Substitutions in an antibody Fv against oyster transmembrane protein 254

The target is transmembrane protein 254 from Ostreidae, possibly just one domain of it: MADANYFRFVNVGWAILISTGLAVLAWSYHDPEGIPWIFGPLGQLGTFLGKTYPKVIKNIYYGTIVIHVLEALYSIKVCSDKGLSSSATGKWFLQTFVFGFASFLQLNKAKKVKLT

The starting Fv, with each chain numbered sequentially: VH: QVQLLESGGKLVKPGGSLRLSCAASGFTISEYHMIWIRQAPGKGLEWISYISANGKIIIYADSLMGRFTISRDNAKNSLYLQMNSLRTEDTAVYYCAREGKNEYDYYGGAAVYTHWGQGTLVTVSS VL: DIVMTQSPLSLPVTPGEPASISCRSSQSLVDDDGDTYLEWYLQKPGQSPQLLIYLASKRASGVPDRFSGSGSGTDFTLKISRVEAEDAGVYYCMQSYDDPLTFGGGTKVEIK

All structures and binding outcomes here are computed predictions, and none comes from an assay.

1. Against the parent (the best design so far, here the starting Fv), heavy-chain Y32G with Y113F is predicted to leave binding about unchanged. Y32 in CDR-H1 only grazes target A4 and N5, so glycine has little to lose. F113 in CDR-H3 gains contact with target M1, while the salt bridge from heavy-chain D105 to target R8 disappears. Gains and losses may cancel, and the parent stays.

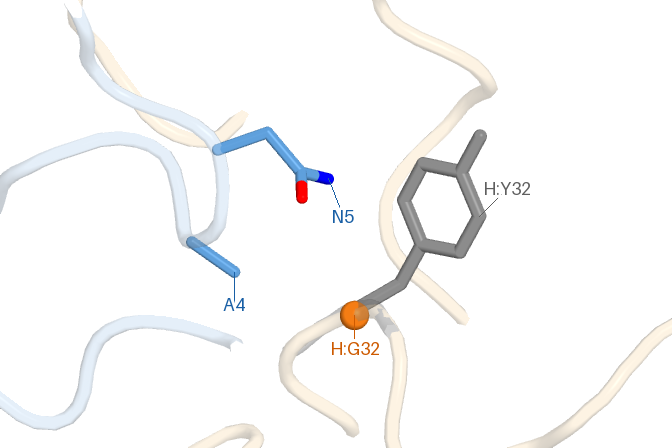
Heavy-chain Y32G beside target A4 and N5, with the old side chain gray, the new one orange and target residues blue. Throughout, dashed lines are the polar contacts of just the one model drawn; the discussion ignores those that don't recur across predictions.

2. The short version for heavy-chain S30N with A110V: likely better binding. Position 30 brushes target S85 either way. In CDR-H3, A110 skims target M1, A2 and D3, whereas the larger valine rests against target K111, and light-chain D33 and D35 gain salt bridges to that lysine. Better enclosure of K111 is a plausible reason, though neither substitution is tested alone. This becomes the parent.

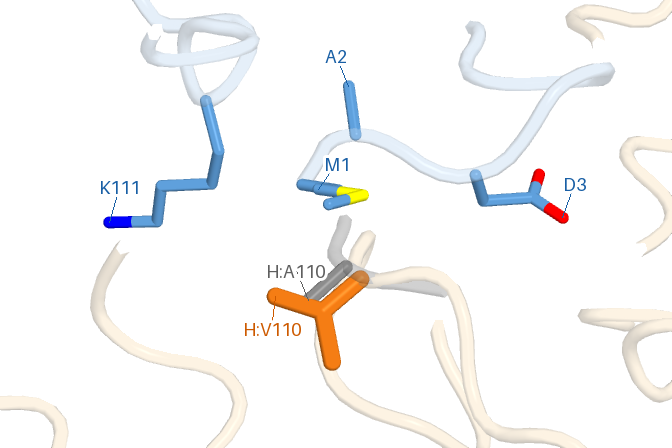
Heavy-chain A110V with target M1, A2, D3 and K111.

3. The variant with heavy-chain H33Y and light-chain L101M is predicted to lose a great deal of affinity. In the parent, H33 hydrogen-bonds to the backbone of target A2 and A4, while L101 in CDR-L3 is only just in reach of target M1. The variant cannot be placed reliably on the target. I suspect tyrosine is too long to reproduce the histidine's bonds, but the methionine may contribute.

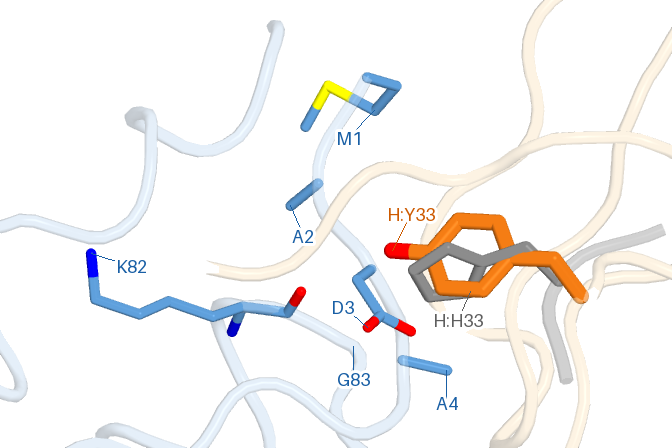
Heavy-chain H33Y near target M1 to A4, K82 and G83.

4. In silico, heavy-chain N54E and D105E with light-chain D31V should sharply lower affinity. No dependable binding mode emerges, so only the old contacts are known. N54 in CDR-H2 bonds to the backbone of target S80, D105 pairs with target R8, and D31 pairs with target K111. Glutamate cannot donate a hydrogen bond as asparagine does, and valine cannot form a salt bridge, so either could be costly.

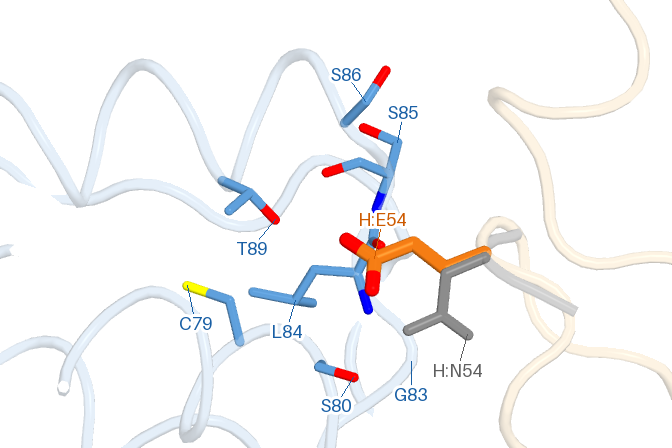
Heavy-chain N54E, laid onto the parent's pose, near target S80, G83 and S85.

5. Against the parent, heavy-chain D105E with light-chain P100R is predicted to give a better binder. E105 gives up the salt bridge to target R8, which is evidently dispensable here. P100 has no lasting contact, but arginine lies along target L115, and neighboring light-chain Y97 and D98 engage target K114, L115 and T116. The gain probably comes from CDR-L3 gripping this C-terminal tail. Both substitutions carry forward.

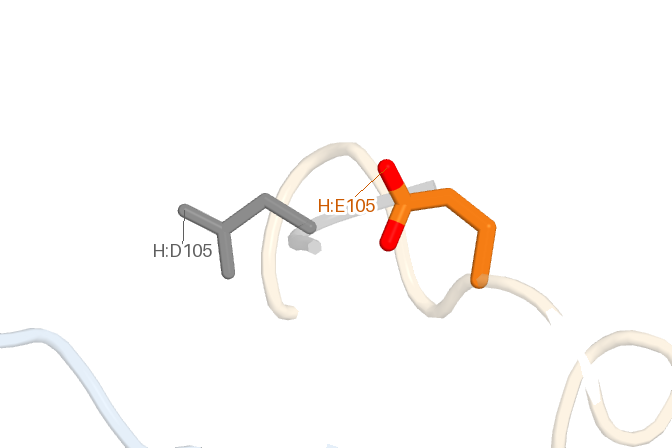
Heavy-chain D105E, with the old binder laid onto the new pose and no target residue close enough to draw.

6. The short version for heavy-chain E31S and N54W with light-chain D31W: likely worse binding. S31 keeps the backbone bond to target N5 but loses glutamate's bonds to target S85 and S86. W54 trades the bond to target S80 for contact with target T89, and W31 touches target K111 without pairing with its charge. Bulk seems a poor replacement for these polar contacts, so the parent stands.

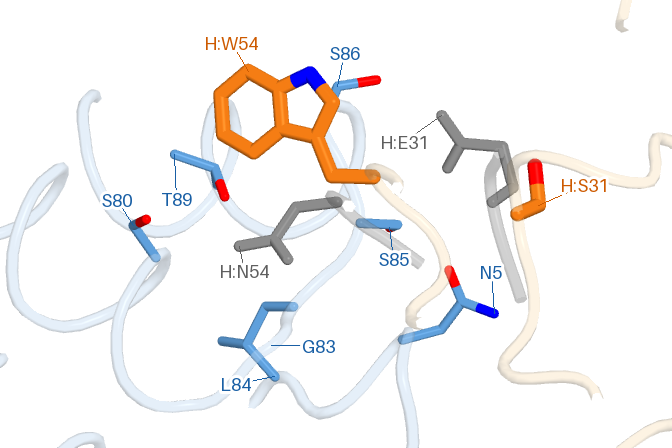
Heavy-chain E31S and N54W with target N5, S80, S85, S86 and T89.

7. The variant with heavy-chain E99Y and light-chain D98W suffers a large predicted loss of affinity and has no trustworthy pose. E99 in CDR-H3 sits close to the like charge of target D3, but it also bonds to the backbone of target A4. D98 bonds to target T116. Aromatic rings may disrupt both ends of the interface, outweighing any relief from repulsion.

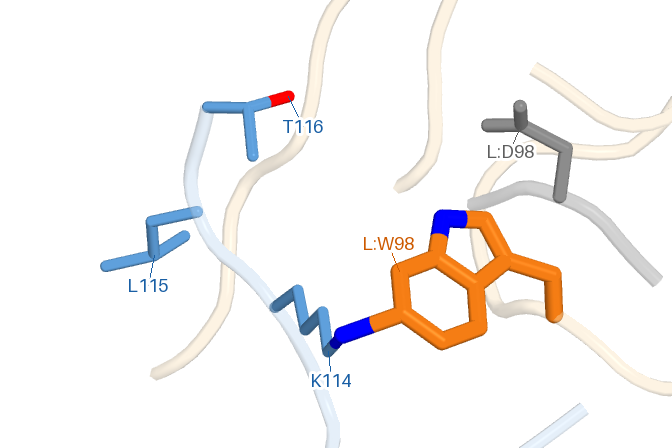
Light-chain D98W beside target K114, L115 and T116.

8. In silico, heavy-chain Y106H with light-chain Y97K and R100L should lower affinity. H106 loses the tyrosine's faint contact with target D3 and R8. L100 still meets target L115, but K97 only grazes target K111 and K114, where the tyrosine lay against K114. Light-chain D98 also loses some hold on the tail. A lysine facing target lysines is a plausible liability.

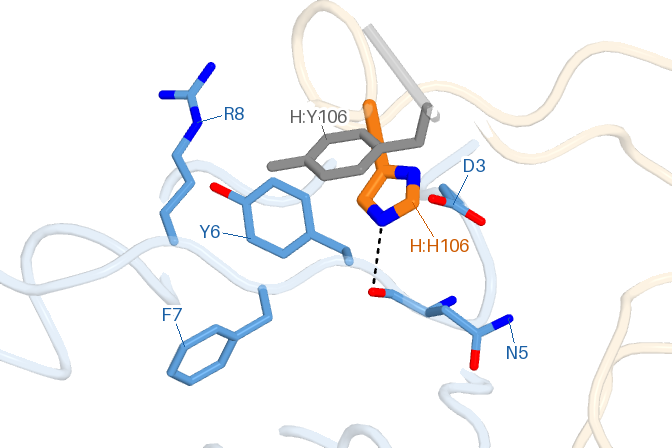
Heavy-chain Y106H near target D3, Y6 and R8.

9. Against the parent, heavy-chain S52V with G109M is predicted to give a much poorer binder. V52 keeps contact with target G83 and adds target M1. M109 reaches target K109, but the glycine's backbone bond to target D3 is gone, as are several contacts with the tail. CDR-H3 may need glycine's small size or flexibility to lie against the target's N-terminus.

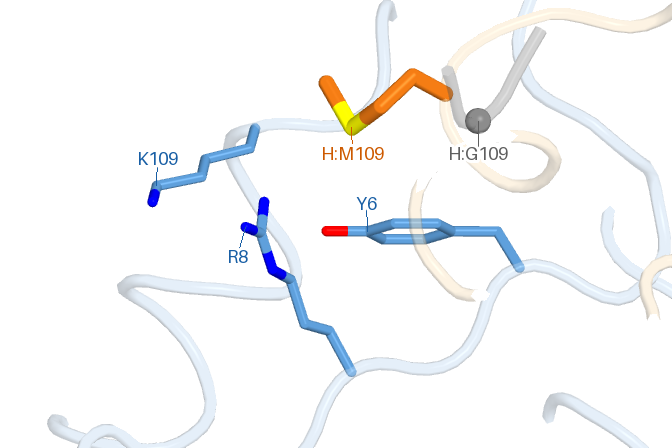
Heavy-chain G109M with target Y6, R8 and K109.

10. The short version for heavy-chain Y106F with V110N: likely worse binding. F106 makes no persistent contact, and N110 leaves target K111 for M1. Light-chain D33 gains a salt bridge to target R8, but heavy-chain I59 and light-chain Y97 and D98 lose contacts with target K114 or L115. A nonpolar residue at 110 may help seat the tail.

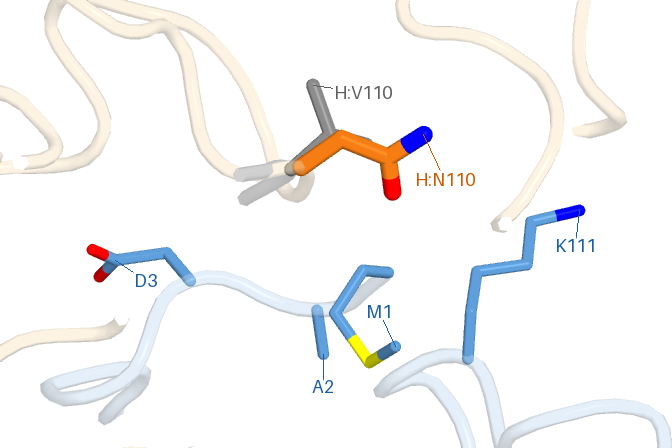
Heavy-chain V110N with target M1, A2, D3 and K111.

11. The variant with heavy-chain E31D and light-chain Y97N is predicted to keep roughly the same affinity, so the parent is retained. The shorter D31 holds the backbone bond to target N5 but not the bonds to target S85 and S86. N97 replaces ring contact with hydrogen bonds to target K111 and K114. These may compensate, even though heavy-chain V110 loses contact with K111.

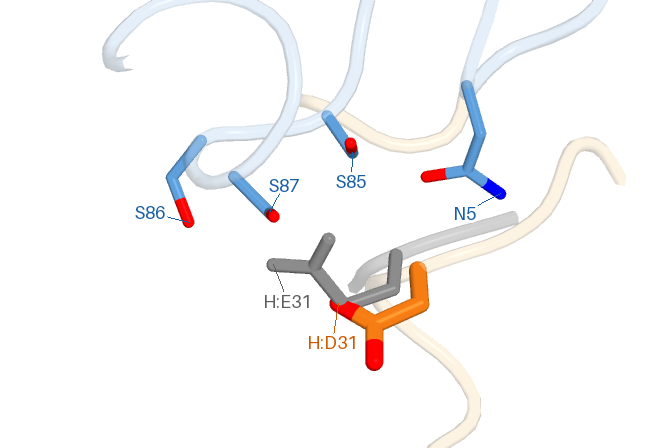
Heavy-chain E31D with target N5, S85, S86 and S87.

12. In silico, heavy-chain E31R with S52F should weaken binding. R31 keeps only the backbone bond to target N5. F52 extends the serine's contact with target G83 to M1 and V113, yet light-chain Y97 and D98 lose contacts with the tail. The ring may be crowding the place where these target segments meet, although the charge reversal could also be responsible.

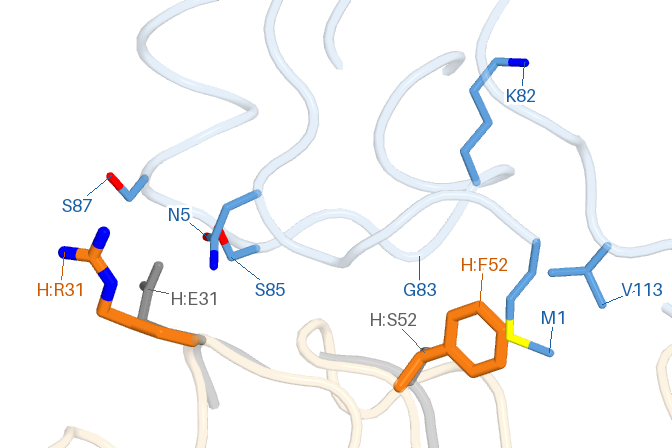
Heavy-chain E31R and S52F with target M1, N5, G83, S85 and V113.

13. Against the parent, heavy-chain E99I and Y106H with light-chain D35E is predicted to give a poorer binder. None of the new side chains holds on to the target. I99 removes the clash of charges with target D3 but also the bond to A4, and E35 loses the salt bridge to target K111. Backbone bonds from heavy-chain G109 and A111 vanish too, suggesting that E99 helps position the N-terminus.

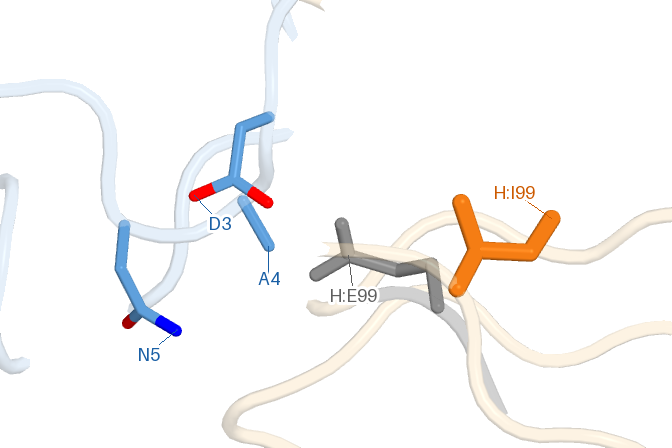
Heavy-chain E99I near target D3, A4 and N5.

14. The short version for heavy-chain E31R with A111S: likely worse binding. R31 bonds to target S87 instead of S85 and S86, while S111 preserves the backbone bond to target M1. Light-chain Y97 loses contact with target K114. These small shifts do not clearly explain the drop, though E31R also appears in design 12.

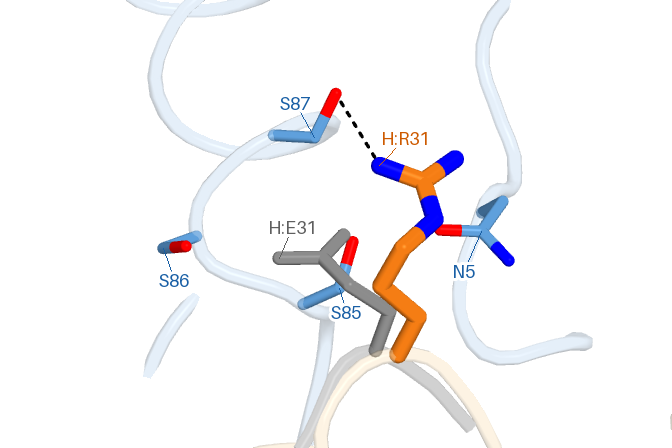
Heavy-chain E31R with target N5, S85, S86 and S87.

15. The variant with heavy-chain H33W and A111R is expected to lose much of its affinity, and no convincing complex is found. In the parent, H33 bonds to the backbone of target A2 and A4, and A111 to that of target M1. Both replacements are much larger, so the N-terminus probably has no room left.

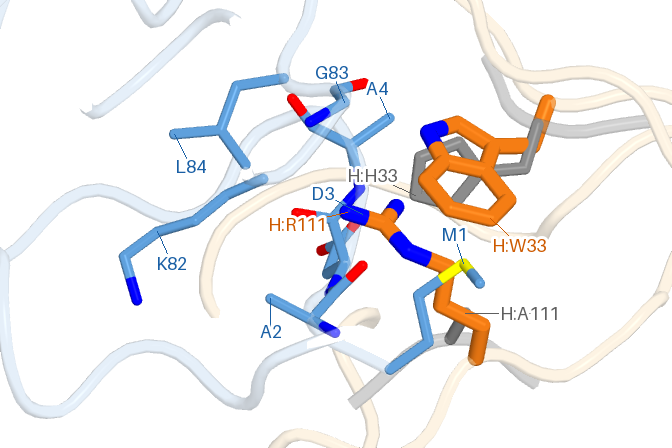
Heavy-chain H33W and A111R, laid onto the parent's pose, near target M1 to A4 and G83.

16. In silico, heavy-chain Y50K with light-chain R100G should reduce affinity. K50 in CDR-H2 still touches target M1, but offers that nonpolar residue a charge in place of a ring. G100 only brushes target L115, with no side chain to cover it. Bonds from heavy-chain E99 and G109 to target A4 and D3 also go, so both ends may be loosened.

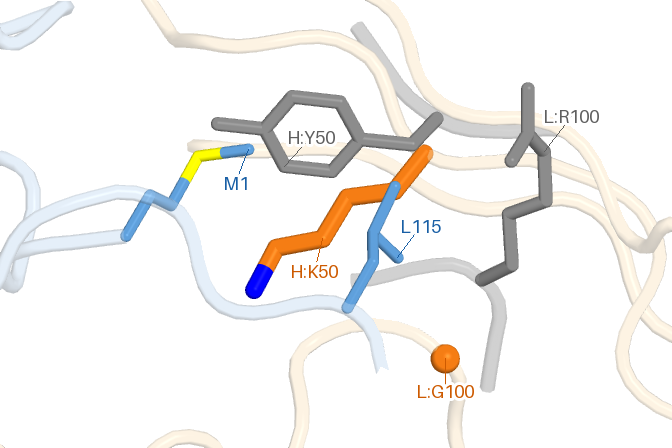
Light-chain R100G and heavy-chain Y50K with target M1 and L115.

17. Against the parent, heavy-chain Y106E, Y113F and T114S together are predicted to give a better binder. Y106 merely skims target D3 and R8, whereas glutamate forms a salt bridge with R8, which neither histidine nor phenylalanine does. F113 and S114 make no stable contact, and heavy-chain A53 gains a backbone bond to target G83. The charge pair is the likeliest cause, though it is not isolated. All three are kept.

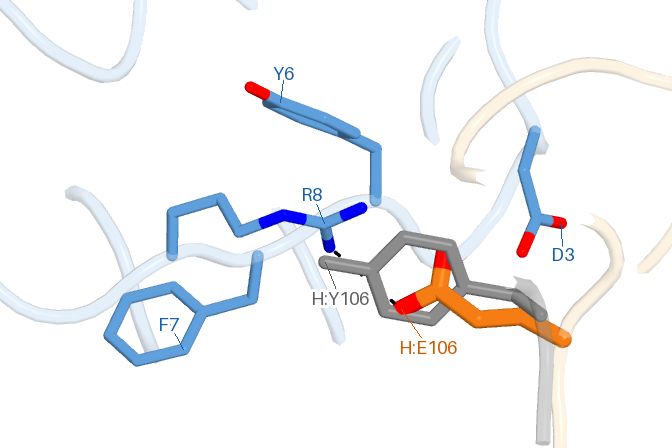
Heavy-chain Y106E with target D3, Y6, F7 and R8.

Design 17 is the best overall, with a confidently modelled interface and far better predicted binding than the start. It carries heavy-chain S30N, D105E, Y106E, A110V, Y113F and T114S, plus light-chain P100R.

Its sequence is: VH: QVQLLESGGKLVKPGGSLRLSCAASGFTINEYHMIWIRQAPGKGLEWISYISANGKIIIYADSLMGRFTISRDNAKNSLYLQMNSLRTEDTAVYYCAREGKNEYEEYGGVAVFSHWGQGTLVTVSS VL: DIVMTQSPLSLPVTPGEPASISCRSSQSLVDDDGDTYLEWYLQKPGQSPQLLIYLASKRASGVPDRFSGSGSGTDFTLKISRVEAEDAGVYYCMQSYDDRLTFGGGTKVEIK

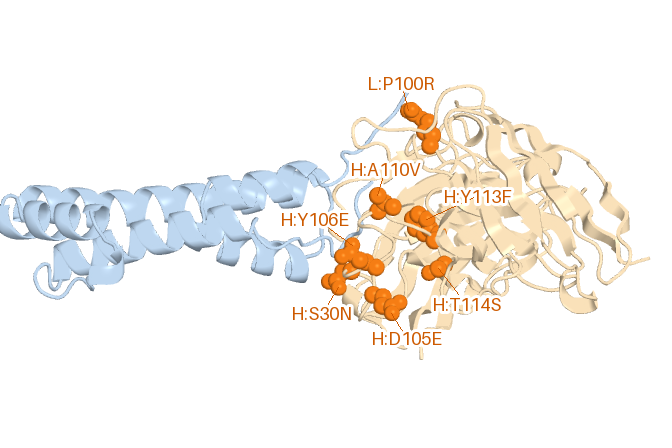
The whole final complex, with the target pale blue, the binder pale orange and side chains that differ from the start as orange spheres.

The predictions favor a binder that holds both ends of this target. At the N-terminus, target M1 to A4 is gripped largely through its backbone, which suits heavy-chain H33 and E99 for hydrogen bonds, G109 and A111 for a close fit, and the ring of Y50 against M1. Target R8 suits an acid at heavy-chain 106. Around target S80 and G83, the preference is for small or polar residues such as heavy-chain S52, A53 and N54.

At the C-terminus, the predictions favor heavy-chain V110 and light-chain Y37 and D99 around target K111. Target K114 accepts tyrosine or, apparently, asparagine at light-chain 97, while L115 and T116 suit light-chain D98 and the long side chain of R100.

With the caveat that substitutions always come in groups, the predictions argue against added bulk at heavy-chain 33, 52, 54 and 109, against replacing E99 just to escape a like charge, and against positive charge at heavy-chain 31 or light-chain 97. Extra contact in one spot tends not to pay when it costs the N-terminal backbone bonds or the grip on the tail.